Nanobody design against basic phospholipase A2 PC17

Target, basic phospholipase A2 PC17 from Laticauda laticaudata: NLIQFTYLIECANKGRRTSFNYADYGCYCGIGGSGTPVDKLDRCCKTHDECYAQAEKKGCYPKLTMYNYYCGEGGPYCNSKTECQRFVCDCDVRAADCFARYPYNNKNYNINTSKRCK

Starting nanobody, numbered sequentially along its chain: QWQLVESGGGLVQAGGSLRLSCTASGFTISDAVVGWYRQTAGNEREWVAAIEDDGRTGYADSVKGRFTISRDNAKNTVYLQMNSLKPEDTAVYYCAAPLLYPGSTIPIGLYWGQGTPVTVSS

All structures and binding effects described here were predicted by computation, and none was measured.

1. Changing the binder's glutamate 52 to glutamine, in CDR2, made no appreciable difference to predicted binding. Gln52 rested against target Leu64 as Glu52 had. Elsewhere, binder Val33 reached target Lys63, binder Ser104 hydrogen-bonded to the backbone of target Gly30, and binder Thr105 to target Asp49. Removing the charge at the same side-chain length brought no net benefit despite these additions, and the starting design was kept.

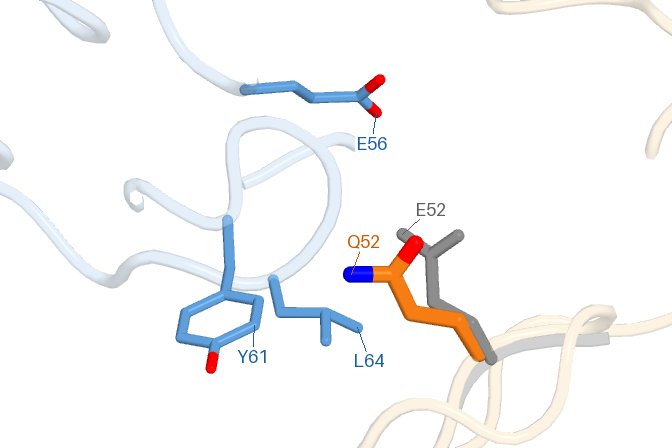
Glutamate 52 to glutamine, with the old binder laid onto the new pose, the old side chain in gray, the new one in orange and target Glu56, Tyr61 and Leu64 in blue. In every panel, a dashed line is a polar contact in that particular model; a bond that most other predictions lack is treated as absent in the text.

2. Predicted binding with glutamate 52 changed to aspartate improved. Both acids lay against target Leu64, so the contacts did not explain the gain. Since glutamine had made no difference, the shorter side chain may simply have fitted this spot better. The Asp52 variant became the best design so far.

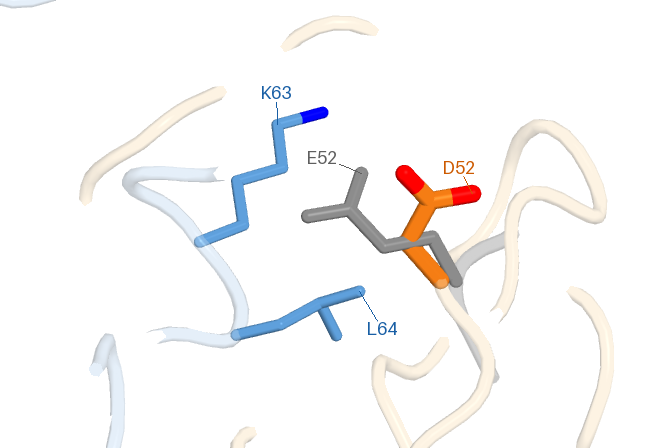
Glutamate 52 to aspartate beside target Lys63 and Leu64, with the old binder laid onto the new pose.

3. With aspartate 54 changed to glutamate in CDR2, the modelled association of the binder with the target seemed to hold. Neither residue kept a steady contact with the target in this comparison, and the substitution preserved the charge while adding only a methylene group. Asp54 was retained.

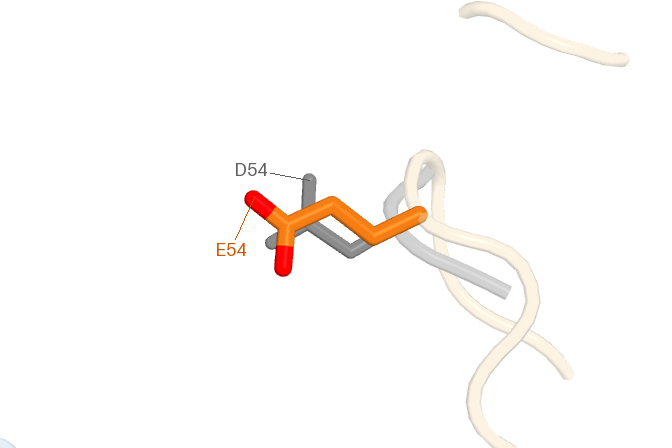
Aspartate 54 to glutamate, with the old binder laid onto the new pose and no target residue near enough to draw.

4. Carrying the CDR3 substitution of proline 98 to alanine, the binder was predicted to attach far more firmly. Ala98 sat against target Leu2 and Ile3 just as Pro98 had, and binder Val33 gained a contact with target Leu2. That addition seemed modest for so large an effect. Removing the proline ring frees the backbone, which may have let the loop settle better against these hydrophobic residues of the target's first helix. Ala98 was carried forward with Asp52.

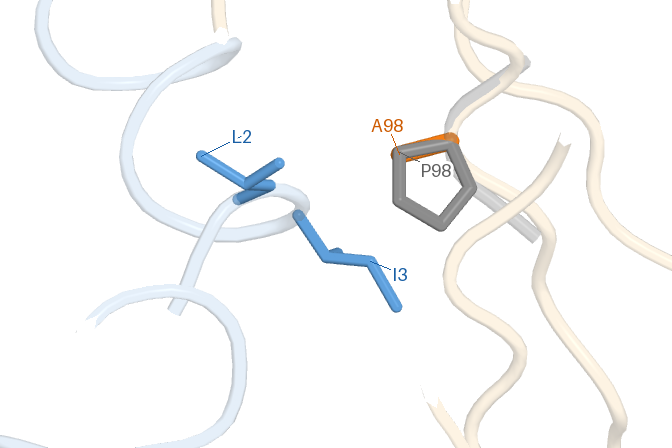
Proline 98 to alanine beside target Leu2 and Ile3.

5. For leucine 110 to isoleucine in CDR3, the prediction was that binding went down. Leu110 had spanned target Ile3, Thr6 and Tyr7 along one face of the first helix, whereas Ile110 no longer reached Tyr7. Moving the branch closer to the backbone probably spoiled that fit, and a new contact between binder Asp52 and target Lys63 did not compensate. Leu110 stayed.

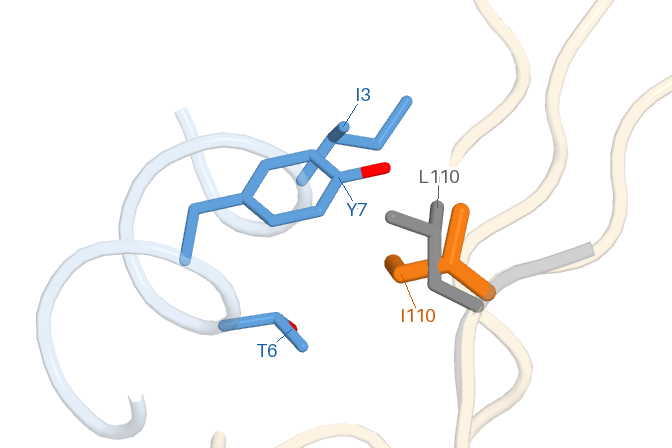
Leucine 110 to isoleucine with target Ile3, Thr6 and Tyr7.

6. Changing proline 107 to glutamine in CDR3 made predicted binding much weaker. Pro107 had leaned on target Leu2 while its backbone hydrogen-bonded to target Ser19. Gln107 left Leu2, lay against target Thr6 and formed hydrogen bonds with Thr6 and Ser19. Binder Ile108 gained target Ala23, but binder Ala98 lost target Leu2 and Ile3, and binder Leu110 lost Thr6. The polar contacts were apparently a poor exchange for hydrophobic packing and for a ring that may have held the loop in shape. Pro107 was kept.

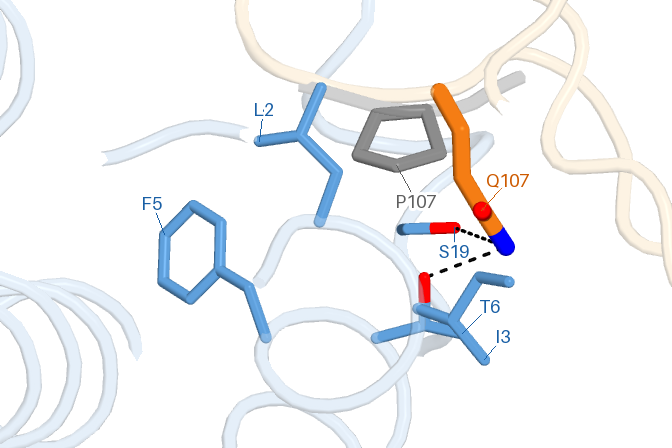
Proline 107 to glutamine among target Leu2, Ile3, Phe5, Thr6 and Ser19.

7. Computed binding with glycine 58 changed to leucine, in CDR2, improved. Gly58, having no side chain, had only grazed target Leu64, while Leu58 nestled against it. Binder Asp52 also came into contact with target Lys63. Covering a hydrophobic loop residue with another leucine was the likely source of the gain. The best design so far now held Asp52, Leu58 and Ala98.

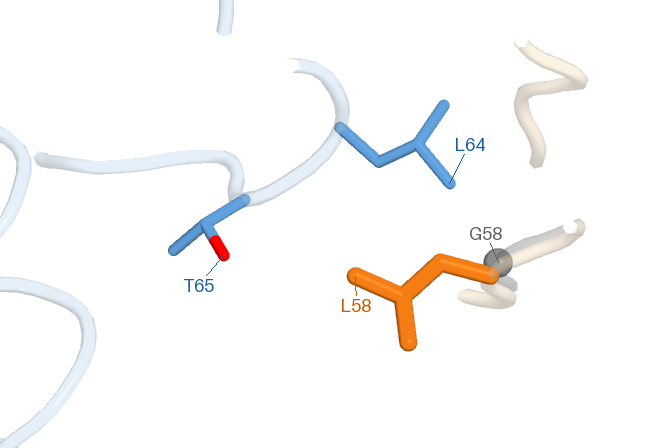
Glycine 58 to leucine beside target Leu64 and Thr65.

8. With proline 102 changed to serine in CDR3, the predicted association seemed to hold. Neither residue engaged the target steadily, though contacts shifted elsewhere. Binder Thr105 gained hydrogen bonds to target His48 and Asp49, and binder Val33 met target Lys63. Meanwhile, binder Asp54 lost the salt bridge it had by then formed with Lys63, and binder Ile108 left target Phe20. These shifts may have cancelled out or mattered little, and Pro102 remained.

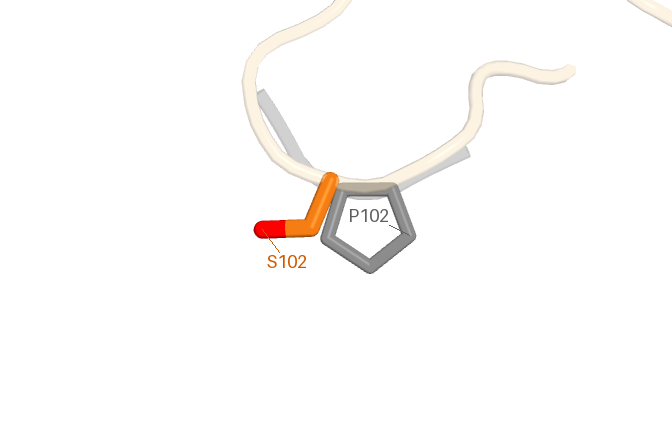
Proline 102 to serine, with no target residue near enough to draw.

9. Carrying alanine 50 to phenylalanine in CDR2, the binder was expected to attach less firmly. Ala50 had only brushed target Leu64, whereas the ring of Phe50 touched target Ile3, Leu64 and Met66. However, binder Tyr37 lost its contact with Ile3, and binder Asp52 parted from target Lys63 and Leu64. The ring seemed to have won its contacts by crowding out its neighbours, and Ala50 was retained.

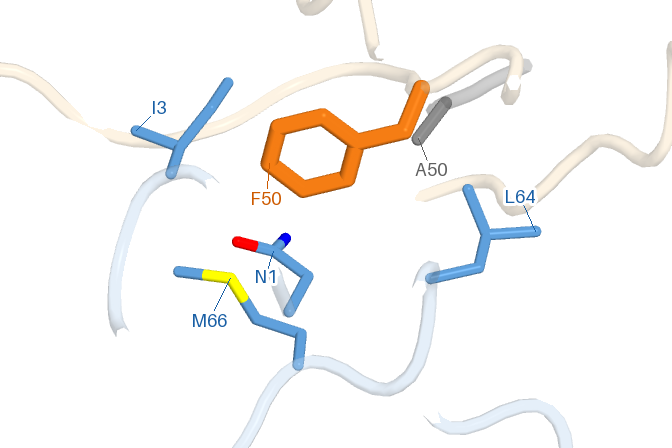
Alanine 50 to phenylalanine among target Asn1, Ile3, Leu64 and Met66.

10. For alanine 96 to tryptophan in CDR3, the computed call was that binding fell sharply. Trp96 pressed against target Ile3, which Ala96 had scarcely reached. Binder Tyr37 lost Ile3, and binder Val33 and Ala98 both lost target Leu2, while Val33 picked up target Lys63 and binder Ile108 target Ala23. The indole was probably too large for the space and disturbed the fit around the first helix. Ala96 stayed.

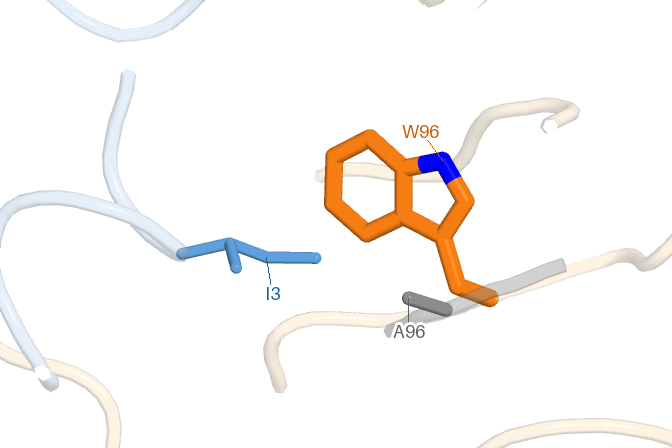
Alanine 96 to tryptophan beside target Ile3.

11. Changing aspartate 31 to lysine in CDR1 left predicted binding about the same. Neither side chain had a lasting contact with the target, which probably explained why even a charge reversal was tolerated. The hydrogen bond from binder Thr105 to target Asp49 appeared again without evident benefit. The substitution was not carried forward.

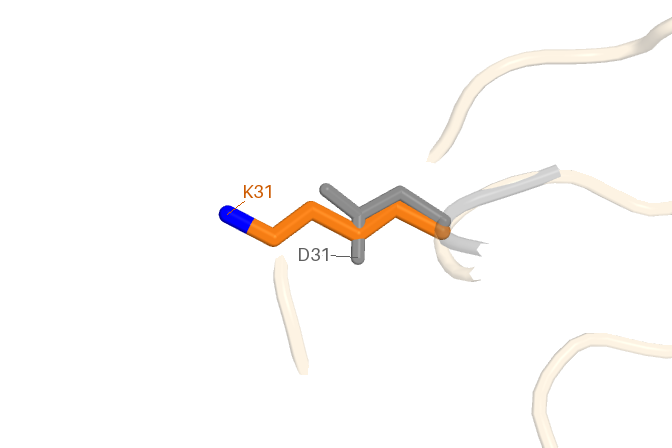
Aspartate 31 to lysine, with no target residue near enough to draw.

12. Modelled binding with serine 104 changed to glutamine, in CDR3, worsened. Ser104 had rested on target Gly30. Gln104 lay along target Gly30 and Ile31 and hydrogen-bonded to their backbone, but binder Tyr101 lost Ile31, and binder Ile108 moved from target Phe20 to Ala23. The longer polar side chain may have displaced useful aromatic packing, while its hydrogen bonds largely replaced those available from water. Ser104 was kept.

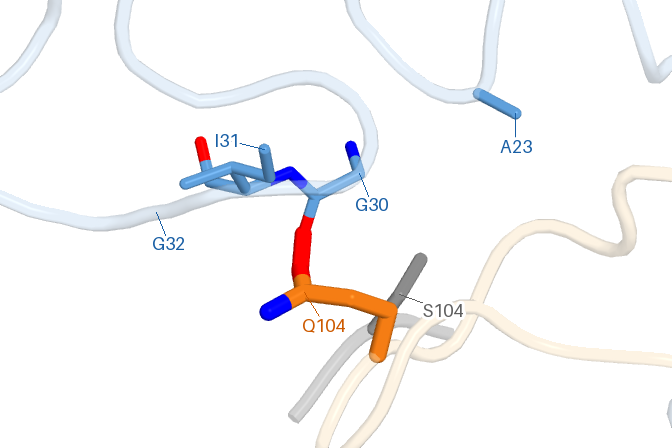
Serine 104 to glutamine with target Ala23, Gly30, Ile31 and Gly32.

13. With leucine 100 changed to valine in CDR3, the predicted association seemed to deteriorate. Leu100 had sat against target Leu2, which the shorter valine hardly reached. Binder Val33 gained a contact with target Lys63, and binder Asp54 lost its salt bridge to that lysine. The same bridge had gone without net cost in variant 8, so the poorer cover of Leu2 was the likelier cause. Leu100 remained.

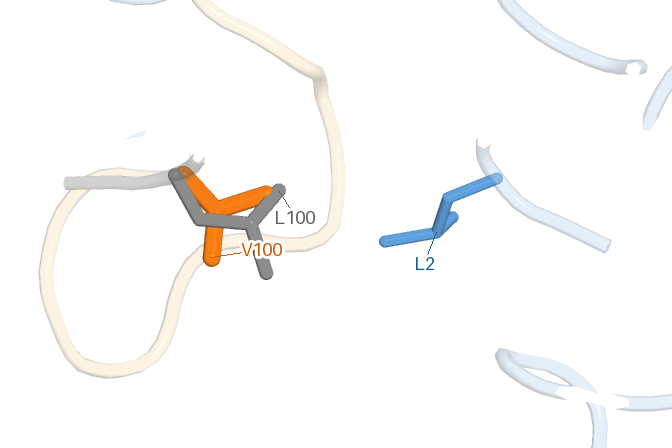
Leucine 100 to valine beside target Leu2.

14. Carrying leucine 100 to phenylalanine, the binder was predicted to attach less firmly. Phe100 kept the contact with target Leu2 and extended to target Lys63, which lost its contact with binder Asp52 and its salt bridge with binder Asp54. Binder Val33 also met Lys63, and binder Thr105 hydrogen-bonded to target His48 and Asp49. Together with the valine result, this suggested that the position needed enough length to reach Leu2 without the bulk to intrude near Lys63. Leu100 was again retained.

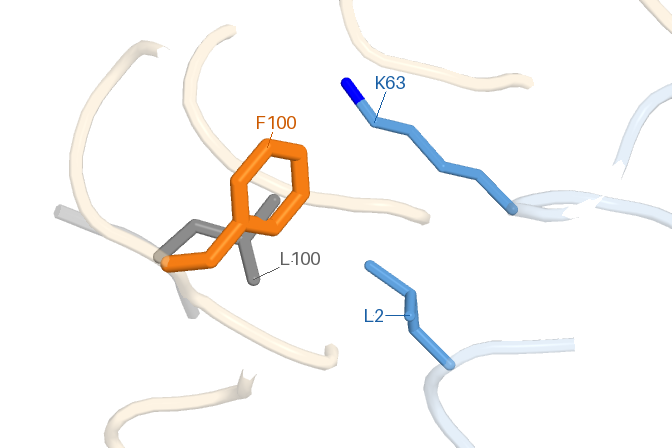
Leucine 100 to phenylalanine with target Leu2 and Lys63.

15. For isoleucine 108 to leucine in CDR3, the prediction was that binding stayed roughly flat. Ile108 had lain against target Phe20, whereas Leu108 only skimmed target Phe20 and Ala23. Binder Pro107 gained target Thr6 and binder Thr105 hydrogen-bonded to target Asp49, while the salt bridge from binder Arg56 to target Glu56 disappeared. Close contact with Phe20 appeared dispensable or easily offset. Ile108 stayed.

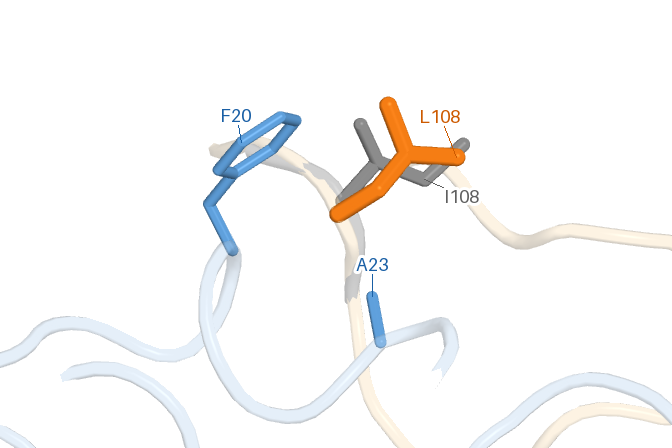
Isoleucine 108 to leucine beside target Phe20 and Ala23.

16. Changing valine 33 to methionine in CDR1 made little difference to computed binding. Val33 had touched target Leu2, and the longer, flexible Met33 spread across target Asn1, Leu2, Ile3 and Leu64. At the same time, binder Ala98 lost Ile3 and binder Arg56 lost its salt bridge with target Glu56. There seemed to be room for a longer side chain here but no net reward, and Val33 was kept.

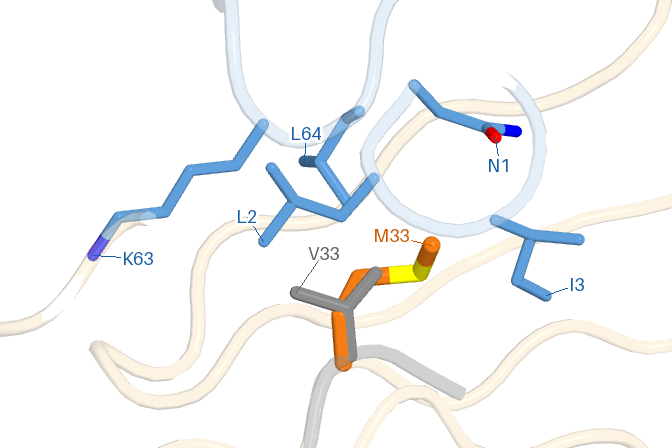
Valine 33 to methionine among target Asn1, Leu2, Ile3, Lys63 and Leu64.

17. Predicted binding with leucine 58 changed to valine, in CDR2, worsened. Val58 still touched target Leu64, but binder Asp52 lost target Lys63, and binder Tyr37 shifted from target Ile3 to Met66. As both glycine and valine fared worse than leucine, its longer reach probably covered Leu64 better and helped seat the neighbouring residues. Leu58 remained.

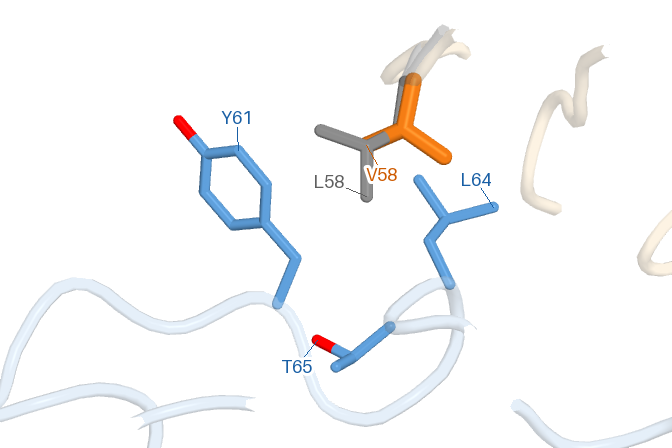
Leucine 58 to valine with target Tyr61, Leu64 and Thr65.

18. With isoleucine 108 changed to methionine in CDR3, the modelled association seemed to hold. Like leucine before it, Met108 traded close contact with target Phe20 for a light touch on target Phe20 and Ala23. Binder Thr105 gained hydrogen bonds to target His48 and Asp49. The position appeared to accept different hydrophobic side chains of similar size, and Ile108 was retained.

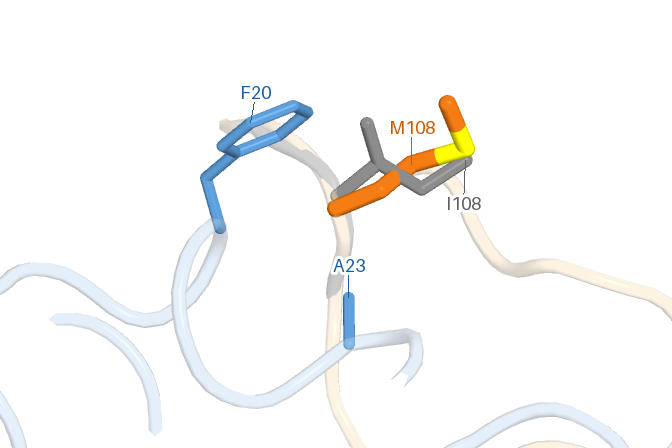
Isoleucine 108 to methionine beside target Phe20 and Ala23.

The best design overall was variant 7, which combined glutamate 52 to aspartate, glycine 58 to leucine and proline 98 to alanine. It was predicted to bind far better than the starting nanobody, and its interface was modelled with confidence.

Final sequence: QWQLVESGGGLVQAGGSLRLSCTASGFTISDAVVGWYRQTAGNEREWVAAIDDDGRTLYADSVKGRFTISRDNAKNTVYLQMNSLKPEDTAVYYCAAALLYPGSTIPIGLYWGQGTPVTVSS

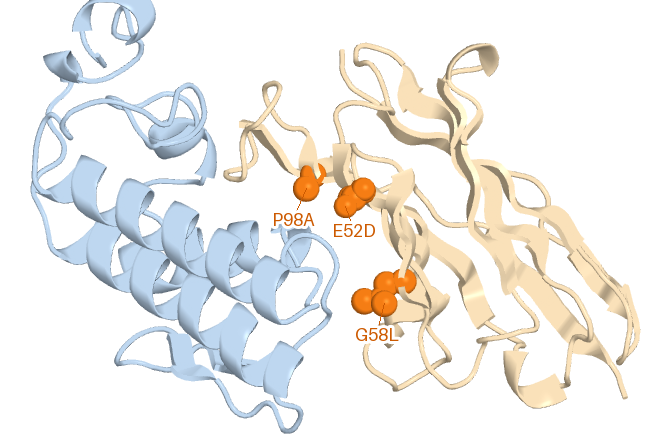
The whole final complex, with the target in pale blue, the binder in pale orange and the side chains that differ from the start as orange spheres.

The predictions favored, above all, a close hydrophobic fit around Leu2, Ile3, Thr6 and Tyr7 of the target's first helix. On the binder, this meant a small alanine at 98, leucines at 100 and 110, and proline at 107, whose backbone also bonded to target Ser19. Binder Val33 and the framework residues Tyr37 and Trp112 completed that surface. Nearby, binder Ile106 lay among target Ser19, Tyr22, Ala23, Cys29 and Phe99, and binder Tyr101 covered target Ala23 and Ile31, although neither was tested by substitution.

Along the target loop from Tyr61 to Met66, the models preferred a leucine at binder position 58 to cover target Leu64, and a short acidic side chain at binder position 52 beside target Lys63 and Leu64. Binder Asp53 and Asp54 formed salt bridges with Lys63, binder Arg56 paired with target Glu56, and binder Trp47 rested on Met66. The Asp54 and Arg56 bridges could each be lost without a net predicted penalty.

The predictions argued against large aromatic residues at binder positions 50, 96 and 100, glutamine at 104 or 107, and beta-branched replacements for the leucines at 58, 100 and 110. Binder positions 31, 33, 54, 102 and 108 tolerated what was tried but gained nothing, and extra hydrogen bonds from binder Thr105 never accompanied an improvement. Added bulk helped predicted binding where it covered a hydrophobic target residue and left the neighbouring contacts intact.